The target is a DUF433 domain-containing protein from Jiangella, possibly a single domain of it: MCVCHPWHTEGVNGFDRITIEPGKMGGQPCIRGHRLTVEHLLRLIGAGWSLEQVQEEFPFIEAADLQQAIAYASFSVREFHLPVKQSA

The starting antibody Fv, with heavy (H:) and light (L:) chains numbered sequentially: VH: EVKLVESGGGLVKPGGSLKLSCAASGFKFRFYDESWVRQTPEKRLEWVVSIASDGSTYYLDSVKGRFTVSRDNARNILYLQMTSLRSEDTAMYFCARRLTFYSPNPEELDVWGAGTSVTVSS VL: DVLMTQTPLSLPVSLGDQASISCRSSQTLVTYEGDNDLDWFLQKPGQSPKLLIYKASNRFSGVPDRFSGSGSGTDFTLKISRVEAEDLGVYYCFQDNTDKYTFGGGTKLEIK

Co-folded model of the target and the binder:
């Protein structure tokens, strides 16, 4: 079976709008090879930005990018989670 | 009008320090990557450091640990703190906005300042 | 690091001649979406560098159509179809495909 490297020709693990490239944004997941990380995009959304507000500053962003960024983050939470404040 | 203006250059002795400033106007500074690029006396262009809109920084290996880039988004100022200066740091220092992808408006692509001169000499 | 090799280092021409400058990168500059992260700058005497060509082949605003860029991957060319006096200076290729940006060594375009 021939194994192709997804970061050269395809997206990350079936997320075709999420790229991980050595030496680009320190190897962080980015949107379609642009210098906007998944983390930064989701941080803007978490701060209350609408998609339209994001697009004013990052015109290349499409709704599908945000949907995949969210799905990618959701997948990551399933595989890895950070400690949070425990219930008393 | 998109504009970048550098200041803070001068003559220092080896081992000395300088802080360069780049005042930006005419664009939404906090959403752009900014870089310092230097031109040696031999006219070679050498990228020095970038700071991304998310605050991530990337340094030329020979300046890592000696130079620190920062940005003040409230004042639209990019800084370069230089320490432990060496003679090979002698150059004209430019600040530049990196934007070749984002622009449907060509006037805002790849804006450079006029530069500020740094001389490191005994 | 991405090494950018420009040739020639000096290019003497007569006005009206065609000029051609080569730039080669040590690794591919093709982006995920198929663009090439290769720019060309011109620095005229006493000035800062000015963008001429971005993404290998796109002329920046105000750049005359006698300038053209071509190439893909690792091998790129800037052509000037009819050199004029205002075209004199040093030309640099540049890559920002990686976080550590690099410039070519420069090509000085000068009159014979």
């Amino acid at each position: 079976m021939c194994v192709c490297h997804p970061w050269h020709t395809e997206g990350v693990n079936g997320f075709d709008r999420i790229t991980i490239e050595p030496g680009k944004m320190g190897g962080q997941p980015c949107i379609r090879g642009h210098r906007l990380t998944v983390e930064h995009l989701l941080r803007l959304i978490g701060a209350g930005w609408s998609l339209e507000q994001v697009q004013e500053e990052f015109p290349f962003i499409e709704a599908a990018d945000l949907q995949q960024a969210i799905a990618y983050a959701s997948f990551s939470v399933r595989e890895f989670h950070l400690p949070v404040k425990q219930s008393a | 009008e998109v504009k970048l203006v550098e200041s803070g250059g001068g003559l220092v002795k080896p081992g000395g320090s300088l802080k360069l400033s780049c005042a930006a106007s005419g664009f939404k500074f906090r959403f752009y990557d900014e870089s310092w690029v230097r031109q040696t006396p031999e006219k070679r262009l050498e990228w020095v450091v970038s700071i991304a809109s998310d605050g991530s920084t990337y340094y030329l290996d020979s300046v890592k640990g000696r130079f620190t880039v920062s940005r003040d988004n409230a004042r639209n100022i990019l800084y370069l703190q230089m320490t432990s200066l060496r003679s090979e740091d002698t150059a004209m220092y430019f600040c530049a906005r990196r934007l070749t992808f984002y622009s449907p408006n060509p006037e805002e692509l790849d804006v450079w300042g006029a530069g500020t001169s740094v001389t490191v000499s005994s | 690091d991405v090494l950018m090799t420009q040739t020639p280092l000096s290019l003497p021409v007569s006005l009206g001649d065609q000029a051609s400058i080569s730039c080669r990168s040590s690794q591919t500059l093709v982006t995920y979406e198929g663009d090439n992260d290769l720019d060309w700058f011109l620095q005229k005497p006493g000035q800062s560098p000015k963008l001429l060509i971005y993404k290998a082949s796109n002329r920046f605003s105000g750049v005359p159509d006698r300038f053209s860029g071509s190439g893909s991957g690792t091998d790129f060319t800037l052509k000037i179809s009819r050199v004029e006096a205002e075209d004199l200076g040093v030309y640099y290729c540049f890559q920002d495909n990686t976080d550590k940006y690099t410039f070519g060594g420069g090509t000085k375009l000068e009159i014979k």

All structures and effects described here come from comparing computed models, not from measurement.

The first variant is H:Phe29→Tyr, and predicted affinity rises sharply. In CDR-H1, the phenylalanine has no stable contact with the target, whereas the tyrosine rests against target Glu57. Its neighbors engage too: H:Arg30 meets Trp49 and hydrogen-bonds to Glu57 through its backbone, and H:Phe31 reaches His40 (unprefixed residues are the target's throughout). H:Lys28 loses its salt bridge to Glu57, but a better-seated loop probably outweighs that. This variant becomes the template.

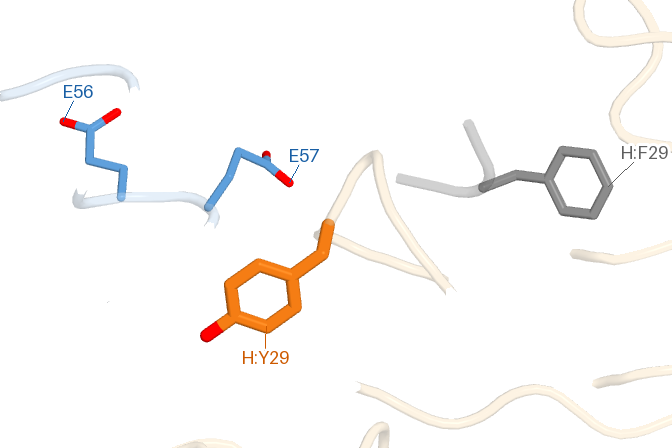
H:Phe29→Tyr beside target Glu56 and Glu57, with the old binder laid onto the new pose, the old side chain gray, the new one orange and the target blue. These views use one predicted model apiece and draw its polar contacts as dashes; some don't hold up in repeat predictions, and the text doesn't count them.

L:Tyr32→Trp/L:Asn97→Pro is expected to reduce affinity greatly. In the template, L:Tyr32 of CDR-L1 lies against Trp7, His8, Thr19 and Arg32 and hydrogen-bonds to the Asp16 backbone, while the backbone of L:Asn97 in CDR-L3 bonds to Arg35. The variant has no reliable binding mode. Tryptophan may fit the tyrosine's site poorly, or proline may distort its loop.

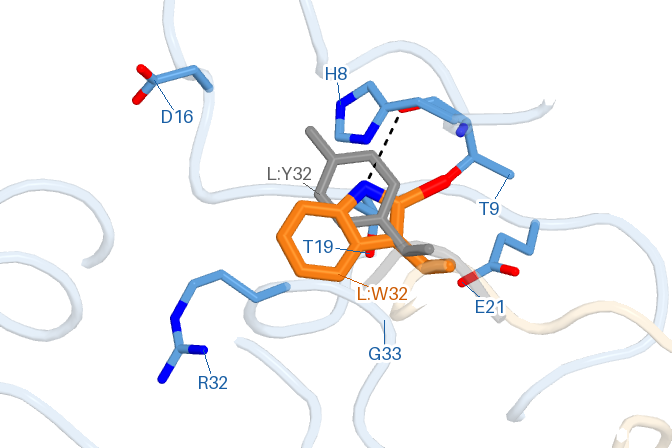
L:Tyr32→Trp with target Asp16, Thr19 and Arg32.

With H:Tyr29→Asn/H:Ser53→Phe, predicted affinity falls. The new phenylalanine in CDR-H2 meets Leu36, His40 and Phe58, where serine only grazed the target. However, asparagine gives up the contact with Glu57, the backbone bonds from H:Arg30 and H:Phe31 to Glu57 disappear, and H:Ala52 leaves Met25. The added hydrophobic contact apparently cannot make up for these losses, though either substitution could cause them.

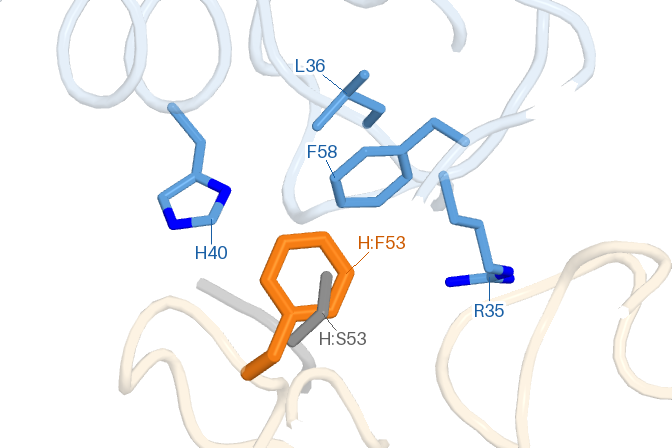
H:Ser53→Phe with target Arg35, Leu36, His40 and Phe58.

Predicted affinity falls steeply for L:Tyr32→Ser/L:Tyr101→Pro, and the antibody is no longer placed with confidence. Both substitutions remove an aromatic ring from the interface. Serine keeps a hydroxyl but is probably too short to reach the Asp16 backbone, and proline replaces a CDR-L3 tyrosine that leans on Arg35.

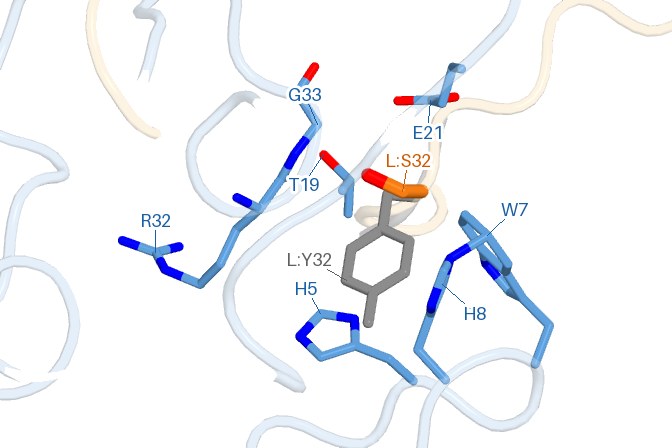
L:Tyr32→Ser laid onto the template's pose, near target Trp7, His8, Thr19 and Arg32.

H:Ser53→Ala/L:Tyr32→Thr is expected to reduce affinity by a wide margin, leaving the pose uncertain. H:Ser53 only brushes Arg35, His40 and Phe58, so alanine looks like the milder change. Threonine has neither the reach nor the flat face of L:Tyr32, which makes it the likelier cause.

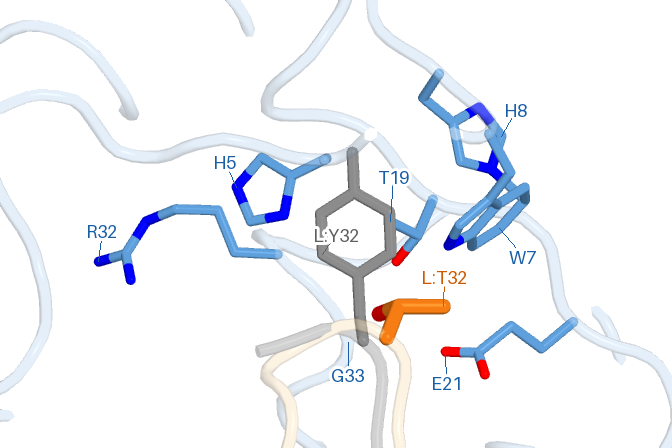
L:Tyr32→Thr laid onto the template's pose, near target Trp7, His8, Thr19 and Arg32.

For H:Asp54→Thr/L:Tyr101→Phe, predicted affinity falls far below the template's. H:Asp54 in CDR-H2 contacts His40 and bonds to Arg43 through its backbone, but sits near the like charge of Glu39. Threonine would remove that repulsion, and phenylalanine keeps a ring for Arg35, yet no dependable pose emerges. The contacts do not explain this result.

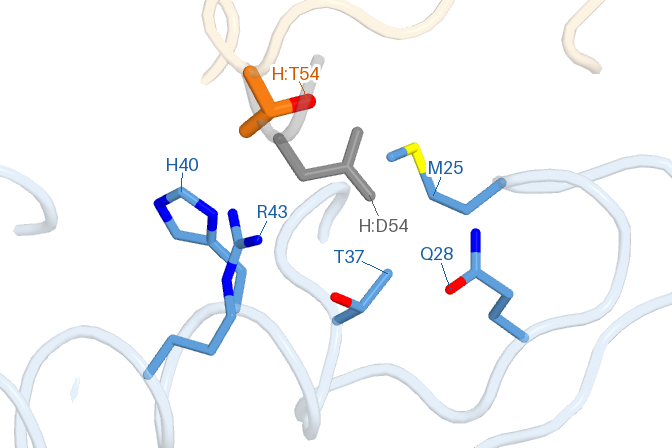
H:Asp54→Thr with target Thr37, His40 and Arg43.

The single substitution L:Glu33→Tyr is expected to reduce affinity severely. This CDR-L1 glutamate lies along Arg32, forms a salt bridge with it and hydrogen-bonds to His34. With tyrosine, the complex cannot be modelled convincingly, which suggests that a neutral ring is a poor replacement for a carboxylate at this basic patch.

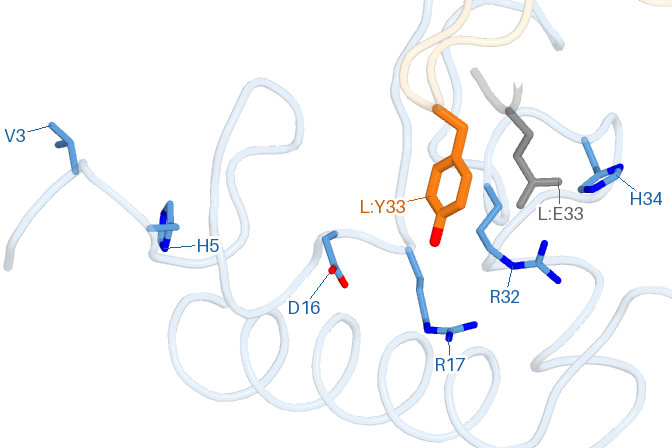
L:Glu33→Tyr with target Arg32 and His34.

H:Tyr58→Trp/L:Tyr32→Phe keeps both positions aromatic, and predicted affinity falls heavily. H:Tyr58 in CDR-H2 covers Met25 and hydrogen-bonds to the Gly26 backbone, much as L:Tyr32 bonds to Asp16. Neither replacement has the phenolic hydroxyl, and the binding mode becomes doubtful. Aromatic character alone seems insufficient at one or both sites.

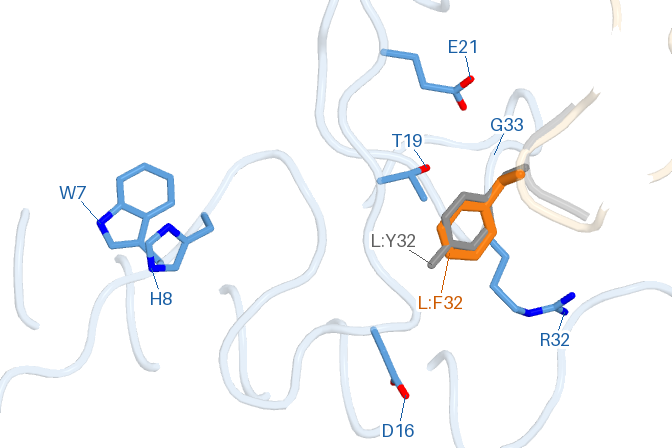
L:Tyr32→Phe with target Asp16, Thr19 and Arg32.

A large fall in predicted affinity follows L:Glu33→Trp/L:Asp96→Gln, with no trustworthy pose. L:Asp96 in CDR-L3 bonds to Arg35 through its backbone, which glutamine could in principle preserve. Tryptophan removes the salt bridge to Arg32, and the earlier tyrosine result suggests this could be enough to account for the loss.

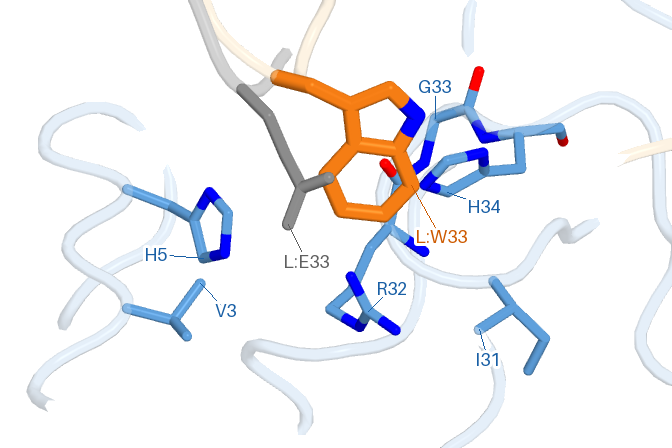
L:Glu33→Trp laid onto the template's pose, near target Arg32 and His34.

H:Ser53→Asp/L:Tyr32→Met is expected to reduce affinity markedly, and the docking is unresolved. Methionine offers nonpolar surface but cannot reproduce the tyrosine's bond to Asp16. Aspartate adds a negative charge beside H:Asp54, itself close to Glu39, so both changes may contribute.

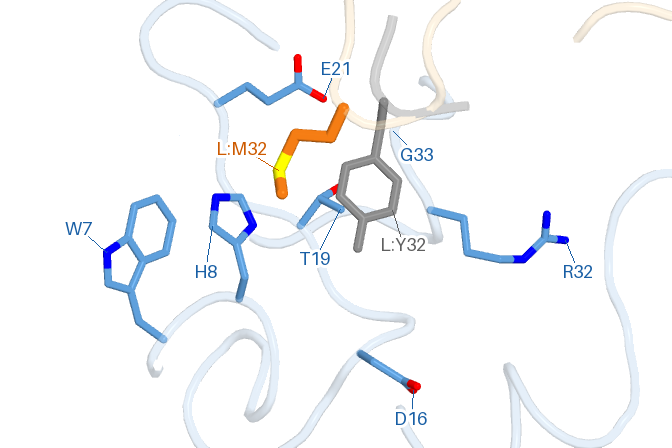
L:Tyr32→Met with target Trp7, Asp16, Thr19 and Arg32.

With H:Tyr58→Phe/H:Leu99→Gly, predicted affinity again falls a long way, and no clear pose remains. Phenylalanine could still cover Met25, but its side chain cannot bond to Gly26. H:Leu99 has no lasting target contact, although glycine there might loosen CDR-H3, so the loss cannot be assigned to the hydroxyl alone.

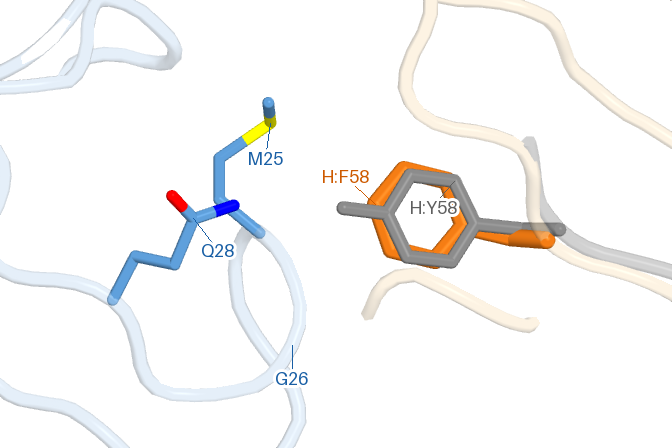
H:Tyr58→Phe with target Met25, Gly26 and Gln28.

Predicted affinity falls drastically with L:Tyr32→Leu/L:Asp99→Thr, which lacks a credible binding mode. L:Asp99 in CDR-L3 nestles against Gly23, Lys24 and Met25, hydrogen-bonds to the backbones of Gly23, Met25 and Gly26, and forms a salt bridge with Arg35. Threonine removes the charge from this network, while leucine removes the ring and hydroxyl that L:Tyr32 presents to the target.

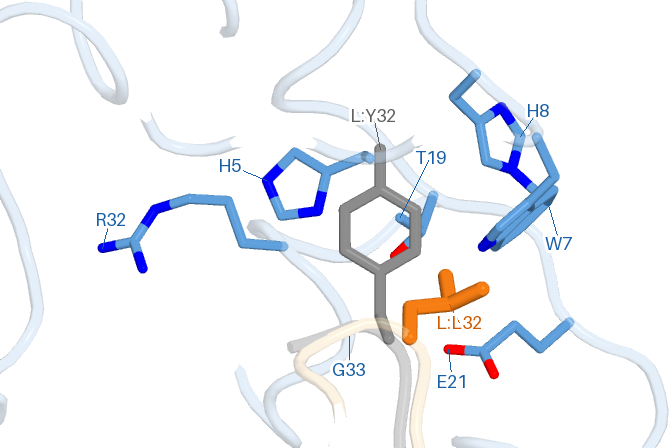
L:Tyr32→Leu laid onto the template's pose, near target Trp7, His8, Thr19 and Arg32.

H:Phe101→Tyr/H:Pro104→Lys, both in CDR-H3, is expected to enhance affinity. The phenylalanine lies against Pro59 and Phe60. Tyrosine keeps these contacts, adds Phe58 and hydrogen-bonds to the Glu57 backbone, so it appears to suit a hydrophobic patch with a polar edge. Neither residue at H:104 holds a contact with the target, but an indirect effect on the loop is possible. Both substitutions enter the template.

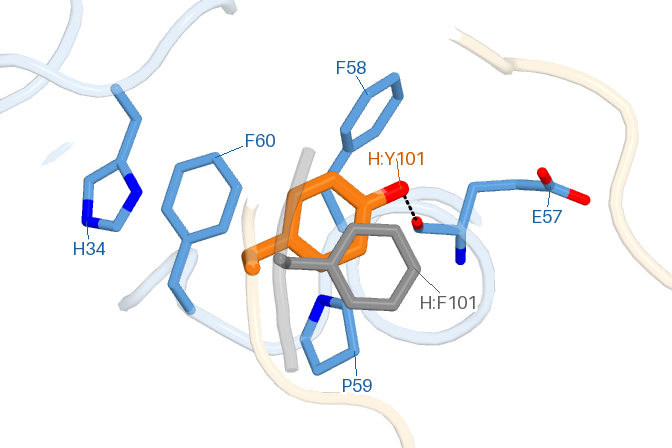
H:Phe101→Tyr with target Glu57, Phe58, Pro59 and Phe60.

On this template, H:Tyr58→Ile makes predicted affinity fall sharply, and the pose is no longer reliable. Isoleucine is hydrophobic, but it is short and branched, with no hydroxyl. This isolated change supports the inference that the site needs both a ring against Met25 and a hydrogen bond to Gly26.

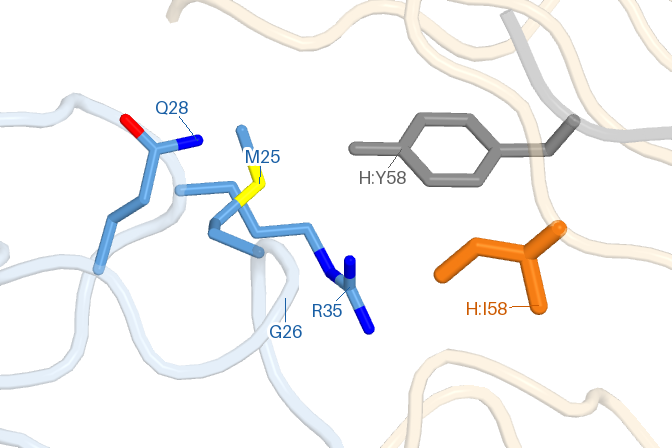
H:Tyr58→Ile with target Met25, Gly26 and Gln28.

Predicted affinity rises with H:Tyr29→Arg/L:Asn97→Lys. Arginine retains the tyrosine's contact with Glu57 and adds a hydrogen bond to the Glu56 backbone. A long side chain with a polar tip, here also positively charged, plausibly suits this acidic stretch of helix. Lysine lightly touches Glu21, Lys24 and Arg35, where asparagine by now only skims Lys24. The arginine is the more evident contributor, though it is not tested alone. The pair is carried forward.

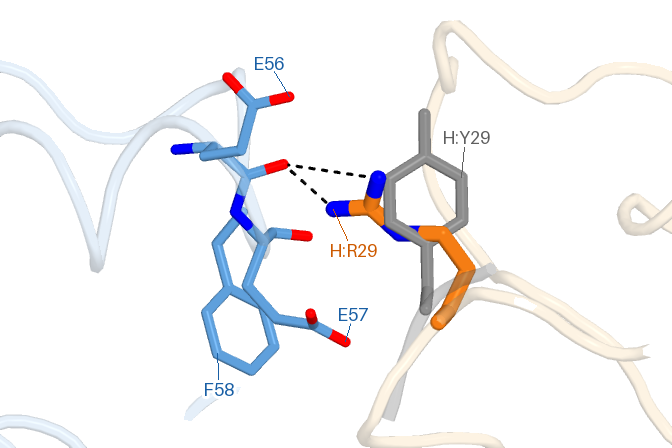
H:Tyr29→Arg with target Glu56, Glu57 and Phe58.

L:Asp37→Phe is expected to reduce affinity. This CDR-L1 aspartate, which forms a salt bridge with Lys24 in the starting design, is only in marginal contact with it in the template. Phenylalanine finds no stable partner, and a new hydrogen bond from L:Thr31 to Glu21 does not compensate. Even a loose charge attraction may be useful here.

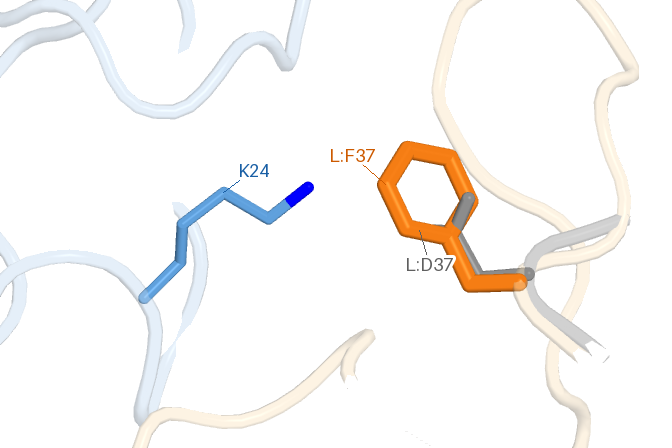
L:Asp37→Phe with target Lys24.

For H:Ala52→Ser/L:Asp99→Trp, predicted affinity falls substantially. Serine in CDR-H2 keeps the alanine's contact with Met25. Tryptophan touches only Gly23, losing the aspartate's hydrogen bonds to the target loop and its salt bridge with Arg35, and H:Arg29 also comes away from Glu57. Loss of the aspartate's network is the most likely cause.

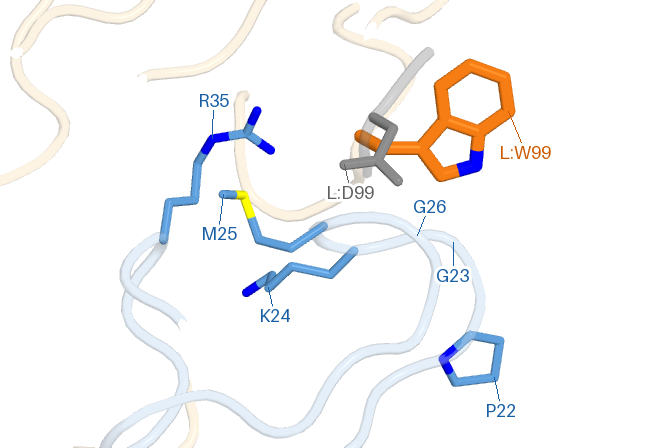
L:Asp99→Trp with target Gly23, Lys24, Met25, Gly26 and Arg35.

The best design is therefore the last template, which differs from the start by H:Phe29→Arg/H:Phe101→Tyr/H:Pro104→Lys/L:Asn97→Lys. Its interface is modelled with confidence, and its predicted affinity is far higher than the starting design's.

Final sequence: VH: EVKLVESGGGLVKPGGSLKLSCAASGFKRRFYDESWVRQTPEKRLEWVVSIASDGSTYYLDSVKGRFTVSRDNARNILYLQMTSLRSEDTAMYFCARRLTYYSKNPEELDVWGAGTSVTVSS VL: DVLMTQTPLSLPVSLGDQASISCRSSQTLVTYEGDNDLDWFLQKPGQSPKLLIYKASNRFSGVPDRFSGSGSGTDFTLKISRVEAEDLGVYYCFQDKTDKYTFGGGTKLEIK

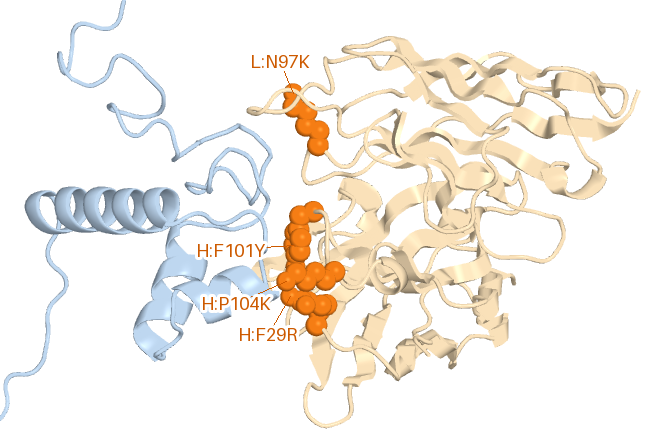
The final complex, with the target pale blue, the binder pale orange and the side chains that differ from the start as orange spheres.

Against this target, the predictions favor keeping acidic side chains opposite its arginines: L:Glu33 at Arg32 and His34, and L:Asp99 at Arg35 and the Gly23–Gly26 loop. They also favor tyrosines that combine ring contact with a hydrogen bond to the target backbone: H:Tyr58 at Met25 and Gly26, L:Tyr32 at Thr19, Arg32 and Asp16, and H:Tyr101 at Glu57 to Phe60. The evidence is most direct for L:Glu33 and H:Tyr58, since the others are only changed in pairs.

The predicted gains center on target Glu56 to Phe60. There, a long hydrogen-bonding side chain at H:29, tyrosine or arginine, accompanies close contact from H:Arg30 and the aromatic H:Phe31 around Trp49 and Glu57. The predictions disfavor trading the acids at L:33, L:37 or L:99 for aromatic bulk, and replacing H:Tyr58 or L:Tyr32, even with another aromatic residue.